# Mutating a minibinder against a DUF1858 domain-containing protein from Nitrospirota bacterium

Target sequence: MLYNMPVPDGINADTKVSTLFREYPETIDYLLSLGLCECKDTIVMALKEVAKEKGMDLDKLLREVKSRVR

Starting binder sequence: SAERELERLRQQVKPYPKAARVFERHLKMFKSVVADKKRKRQKRRFKKLRHDFSKAIAKIKDRKGKAILLQMWGVMADYMDPLFNQ

The predicted pose of the binder on its target:
């Protein structure tokens, strides 16, 4: 089971947007839908920082991102 | 390796001419930044590259080409992050 899945244990509150773009491109459409602007420093933010900046529930953000990596 | 990943993305971006032009321009700039031996100047040049690249990406309307540029951005950022976190 664990080896069959792309590294979902590598996605947590400290995971950076840059890592998601690089290693989990299937999350890009969702991340763009959150209103993340490519013209700002969001690419260097961790998911916990994204949640804080956007006023989102971090646990929900993590679940949504992880569900796209399946 | 970063070089191998960027070459893969270079091939994938070819069907999207506007994104491909942005890719090639910024790859050239990135290689120049990586080669810079002065740490403070290198960091400043990378921040400028980051700013210029994000502006160029924002102009891309094709989502597939844009996604490839964002993958490129992730590779470049992950490569440079260890150089600046010491």
């Amino acid at each position: 089971m664990l080896y069959n899945m792309p590294v979902p244990d590598g996605i947590n509150a400290d995971t950076k947007v840059s890592t998601l773009f690089r290693e989990y491109p299937e999350t890009i459409d969702y991340l763009l839908s959150l209103g993340l602007c490519e013209c700002k420093d969001t690419i260097v933010m961790a998911l916990k920082e994204v949640a804080k900046e956007k006023g989102m529930d971090l646990d929900k953000l993590l679940r949504e991102v992880k569900s796209r990596v399946r | 390796s970063a070089e191998r990943e960027l070459e893969r993305l270079r091939q994938q971006v070819k069907p999207y001419p506007k994104a491909a032009r942005v890719f090639e321009r910024h790859l050239k700039m990135f290689k120049s930044v990586v080669a810079d031996k002065k740490r403070k100047r290198q960091k400043r040049r990378f921040k400028k590259l980051r700013h210029d690249f994000s502006k160029a990406i924002a102009k891309i309307k094709d989502r597939k080409g844009k996604a490839i540029l964002l993958q490129m951005w992730g590779v470049m950022a992950d490569y440079m992050d260890p150089l600046f976190n010491q």

All structures and binding outcomes here are predictions drawn from a modeled interface, not measurements.

## S54R

What does S54R, in the binder's third helix, do?

Computed binding stays about level, so the starting design remains the incumbent, the best so far. Ser54 only grazes the target's Glu38. Arginine reaches toward the target's Cys37, Lys40 and Asp41, but apparently too loosely to matter.

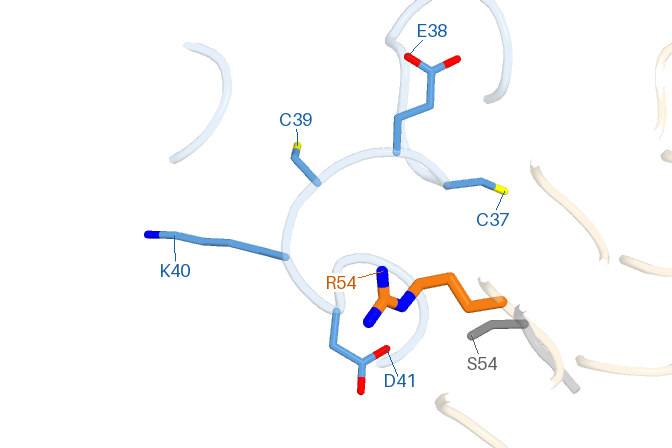
S54R beside target residues Cys37 to Asp41, with the old side chain gray, the new one orange and the target's residues blue. Here and below, any dashes link polar atoms that lie close in one sampled model; the text counts only contacts that most of the models share.

## A67K

How does A67K, in the fourth helix, fare?

It comes out ahead in the prediction and becomes the incumbent. Ala67 rests against the target's Ile28. Lysine keeps that contact and adds a salt bridge to the target's Asp29, probably because it pairs a nonpolar stem with a charged tip.

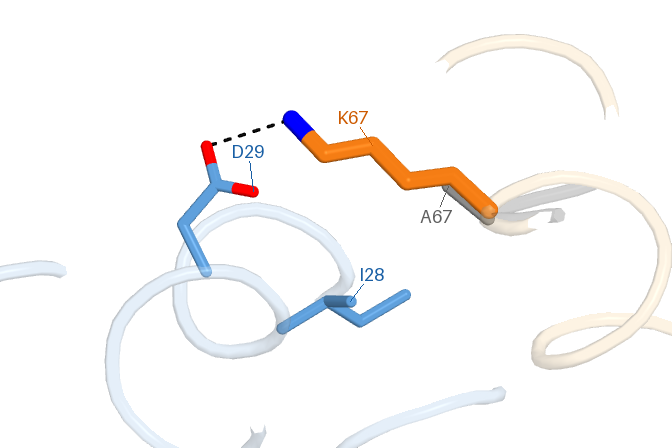
A67K with the target's Ile28 and Asp29.

## R50H and G74H

What happens with histidines in helices three and four, R50H and G74H?

The mutant underperforms badly in silico and cannot be placed reliably on the target. Arg50 had formed a salt bridge with the target's Asp41, while Gly74 lay close to its Ser18, Phe21 and Arg22. Lost charge pairing, crowding or both could be responsible.

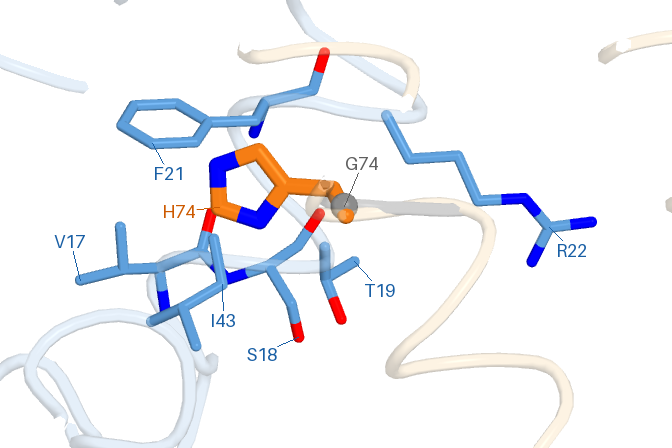
G74H, overlaid on the earlier pose, with the target's Ser18, Phe21 and Arg22.

## A77V

What does A77V do in the fourth helix?

Computed binding goes up, and the incumbent now carries A67K and A77V. Alanine just brushes the target's Ser18, whereas valine sits against both Ser18 and Ile43. Its extra methyl groups seem to fill spare room.

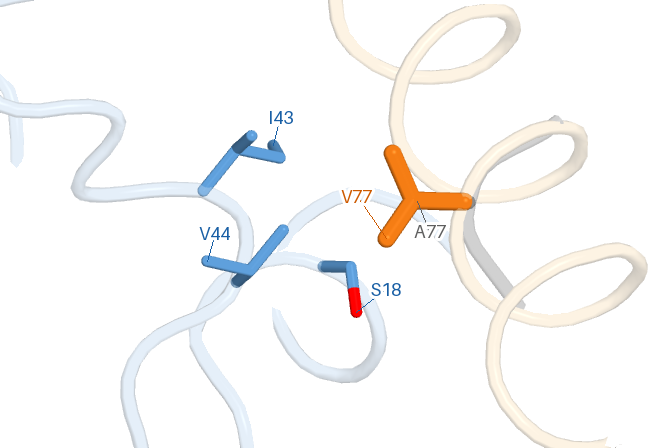
A77V with the target's Ser18, Ile43 and Val44.

## E5W and G74K

How does E5W, in the first helix, combine with G74K?

The pair is predicted to be severely damaging, and the binding mode becomes uncertain. Tryptophan cannot reproduce Glu5's salt bridge to the target's Arg22, and lysine brings bulk and positive charge near that same arginine. Their effects cannot be separated here.

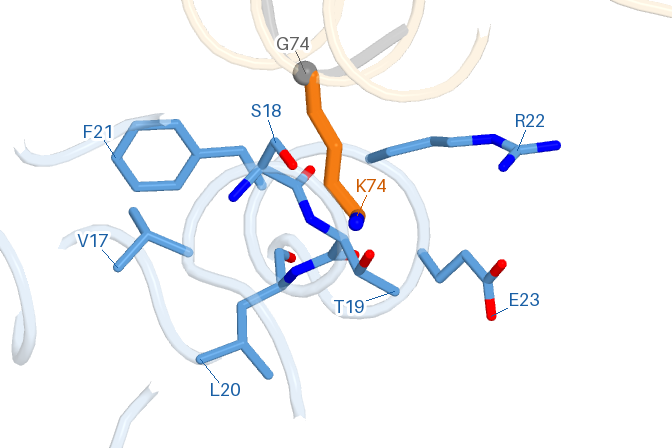
G74K, overlaid on the earlier pose, with target residues Val17 to Glu23.

## K67R

What follows from exchanging one positive residue for another with K67R?

Computed binding goes down. Lys67 contacts the target's Ile28 and Asp29; arginine instead leans on the target's Pro25 and hydrogen-bonds to its backbone. Those contacts appear to be a poor trade for the salt bridge.

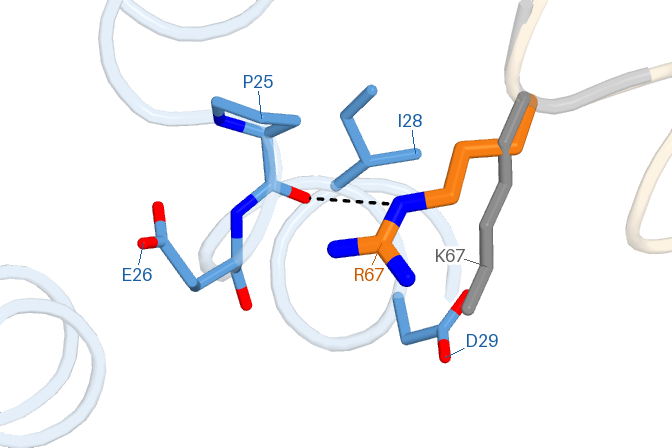
K67R with the target's Pro25, Ile28 and Asp29.

## S54N and N85Y

What comes of S54N together with N85Y, in the binder's tail?

The mutant falls far behind in the prediction. Asn54 meets the target's Glu38, where serine has no stable contact in the incumbent. Position 85 trades a faint touch on the target's Lys16 for one on its Val44. These small shifts do not explain the loss.

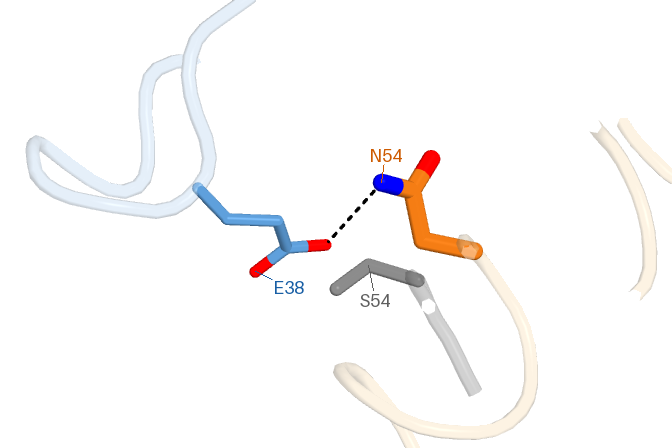
S54N with the target's Glu38.

## V77M and D81E

How do two longer side chains, V77M and D81E, fare?

They are computed to be strongly unfavorable, leaving no dependable model of the complex. Val77 had fitted against the target's Ser18 and Ile43, and Asp81 had paired with its Lys16. Extra length could upset either arrangement.

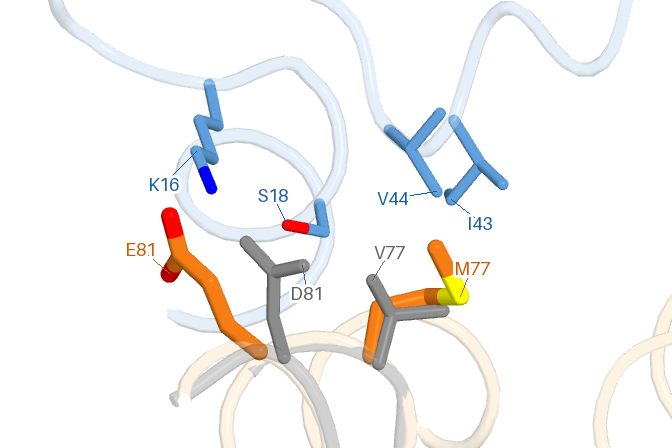
V77M and D81E, overlaid on the earlier pose, with the target's Lys16, Ser18, Ile43 and Val44.

## D78N

What does D78N, an acid turned amide in helix four, do?

Computed binding drops sharply, and the binder's placement becomes unclear. Asp78 hydrogen-bonds to the target's Ser18 and Thr19 and forms a salt bridge with its Arg22. Asparagine is nearly the same size but neutral, which suggests that the carboxylate itself matters.

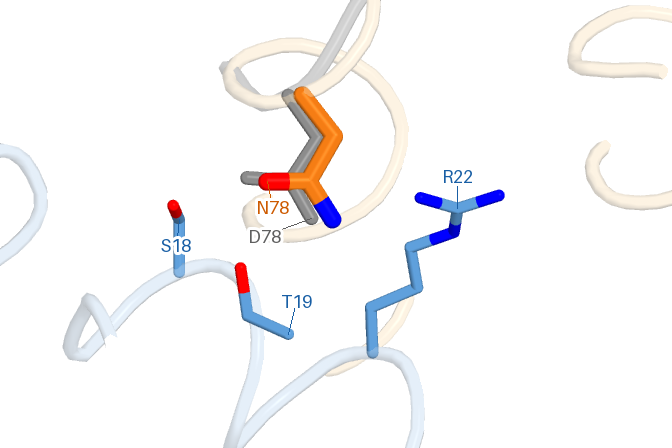
D78N, overlaid on the earlier pose, with the target's Ser18, Thr19 and Arg22.

## L70K and Q71L

What happens when helix-four neighbors change together, as L70K and Q71L?

The mutant heavily underperforms in silico, with no trustworthy docked structure. Leu70 had nestled against the target's Phe21, Ile28 and Leu32, and Gln71 against its Pro25. A charge on that hydrophobic patch is a plausible cause, though Q71L may contribute.

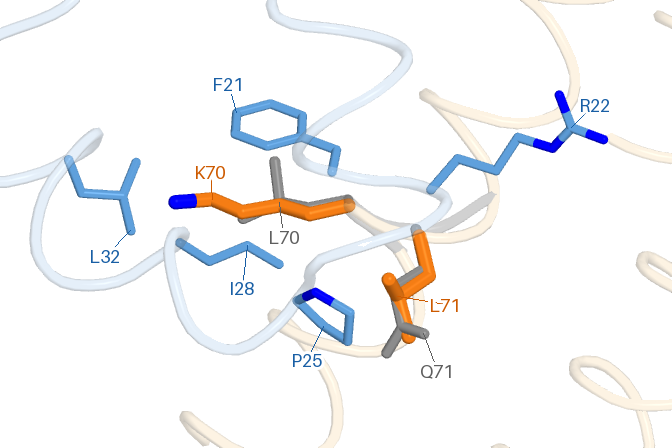
L70K and Q71L, overlaid on the earlier pose, with the target's Phe21, Pro25, Ile28 and Leu32.

## G74I

How does G74I fare as a single mutation?

It is predicted to be highly damaging, and the model finds no convincing placement. Gly74 lies close to the target's Ser18, Phe21 and Arg22, probably leaving no room for a large side chain. Crowding would also fit the histidine and lysine mutants here.

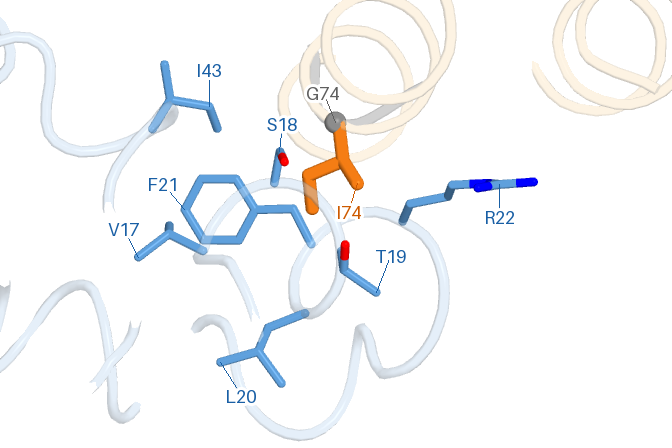
G74I, overlaid on the earlier pose, with the target's Ser18, Phe21 and Arg22.

## V75D

What does an acid do in helix four at V75D?

Computed binding goes down steeply. Like valine, aspartate lies against the target's Arg22, but it forms no salt bridge, and the one from the binder's Glu5 disappears. This position seems to suit nonpolar contact with the arginine rather than another negative charge.

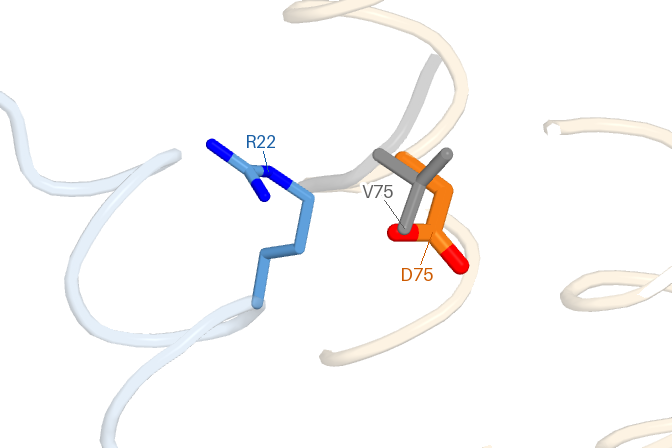
V75D with the target's Arg22.

## D81Y

How does an aromatic ring fare at D81Y, late in helix four?

The mutant comes out behind in the prediction. Tyrosine gains contact with the target's Val44 but gives up Asp81's salt bridge to the target's Lys16. The charge pair appears to be worth more.

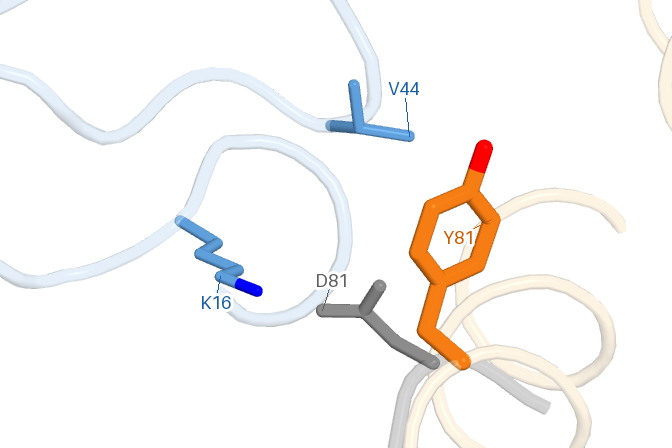
D81Y with the target's Lys16 and Val44.

## L70K

What does L70K do with Gln71 left in place?

It is computed to be very unfavorable, with the binder's position unresolved. Leucine covers the target's Phe21, Ile28 and Leu32, where lysine's charge would likely be costly to bury. This mutation is therefore enough for a large predicted loss without Q71L.

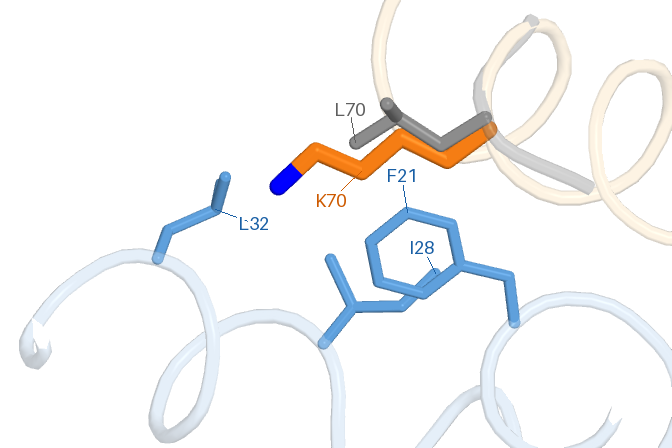
L70K, overlaid on the earlier pose, with the target's Phe21, Ile28 and Leu32.

## V77I

What difference does one more carbon make in V77I?

The mutant underperforms in silico. Isoleucine keeps valine's contacts with the target's Ser18 and Ile43 and adds Val44, but the binder's Trp73 loses touch with the target's Phe21. The extra bulk may shift the helix, making valine the better fit.

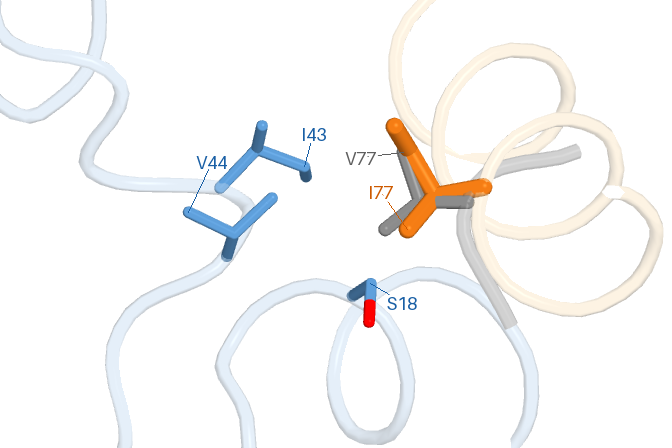
V77I with the target's Ser18, Ile43 and Val44.

## R50K

How does the charge-preserving R50K fare?

It lands far behind in the prediction. Arg50 pairs with the target's Asp41 and lies against its Val44, while lysine holds no lasting contact. The binder's Asp78 also loses its hydrogen bond to the target's Thr19. Arginine's reach and broad head group seem necessary.

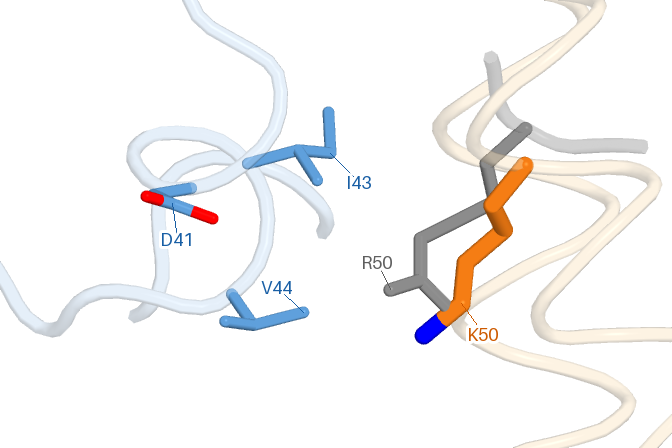
R50K with the target's Asp41, Ile43 and Val44.

## S54R and W73F

What happens when S54R is combined with W73F in helix four?

The pair is predicted to be strongly advantageous and joins A67K and A77V in the incumbent. Unlike serine, Arg54 settles against the target's Cys37, Glu38 and Lys40. Phe73 keeps tryptophan's contact with the target's Ile43 but not with Phe21.

The smaller ring might let the helices seat differently. However, S54R alone changed little in the starting design and W73F is untested alone, so the gain belongs to the pair.

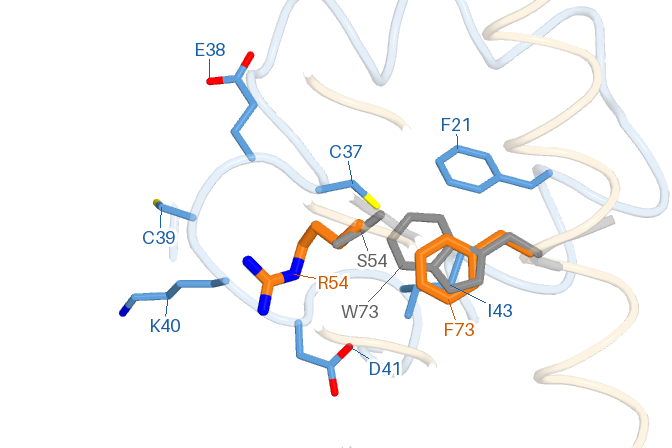
S54R and W73F with the target's Phe21, Cys37, Glu38, Lys40 and Ile43.

## V75I

What does the slightly larger side chain of V75I do?

It is predicted to be tolerated, with no clear gain, so the incumbent keeps valine. Both residues rest on the target's Arg22, consistent with a preference for nonpolar side chains here.

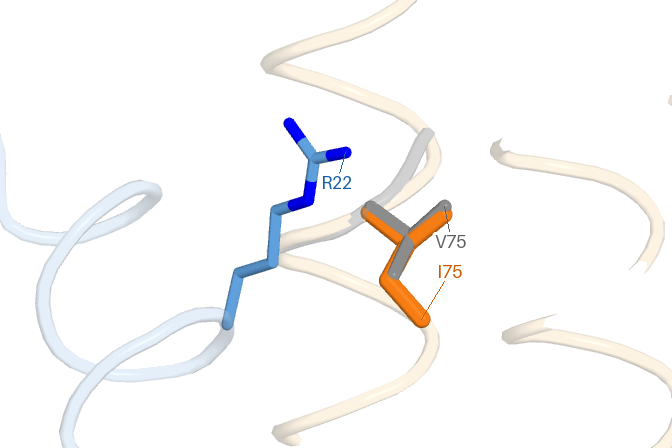
V75I with the target's Arg22.

## R50I and K67R

How does R50I fare alongside K67R?

Computed binding goes down a long way. Ile50 loses arginine's hold on the target's Asp41 and Val44, and Arg67 abandons the target's Ile28 and Asp29 for Pro25. The binder's Phe73 gains contact with the target's Phe21, apparently too little to offset two lost salt bridges.

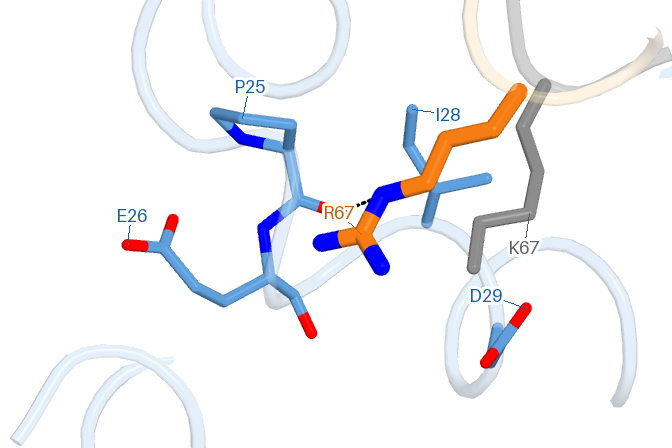
K67R with the target's Pro25, Ile28 and Asp29.

## The resulting design

The best design carries S54R, A67K, W73F and A77V. It comes out far ahead of the start in the prediction, with a confidently modeled interface.

Final binder sequence: SAERELERLRQQVKPYPKAARVFERHLKMFKSVVADKKRKRQKRRFKKLRHDFRKAIAKIKDRKGKKILLQMFGVMVDYMDPLFNQ

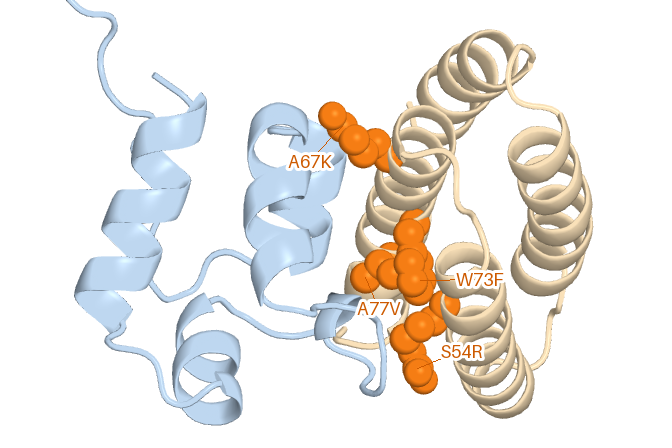
The final complex, with the target pale blue, the binder pale orange and the side chains that differ from the start as orange spheres.

## What this target wants from a binder

The predictions favor a closely fitted fourth helix. Leu70 covers the target's Phe21, Ile28 and Leu32, Gln71 meets its Pro25, and Phe73 and Val77 meet its Ile43. Position 74 does best as glycine, and position 75 accepts valine or isoleucine against the target's Arg22.

Around this core, they favor specific charge pairs. The binder's Asp78 and Glu5 engage the target's Arg22, with Asp78 also hydrogen-bonding to Ser18 and Thr19. Binder residues Asp81 and Arg50 pair with the target's Lys16 and Asp41 respectively, and Lys67 and Arg63 with its Asp29. Arg54, favored in combination with Phe73, contacts the target's loop from Cys37 to Lys40.

The predictions argue against bulk at binder position 74, anything larger than valine at 77, lysine at 70, aspartate at 75, and removing the acid at 78 or 81. Even keeping the charge is not enough: they prefer arginine at 50 but lysine at 67.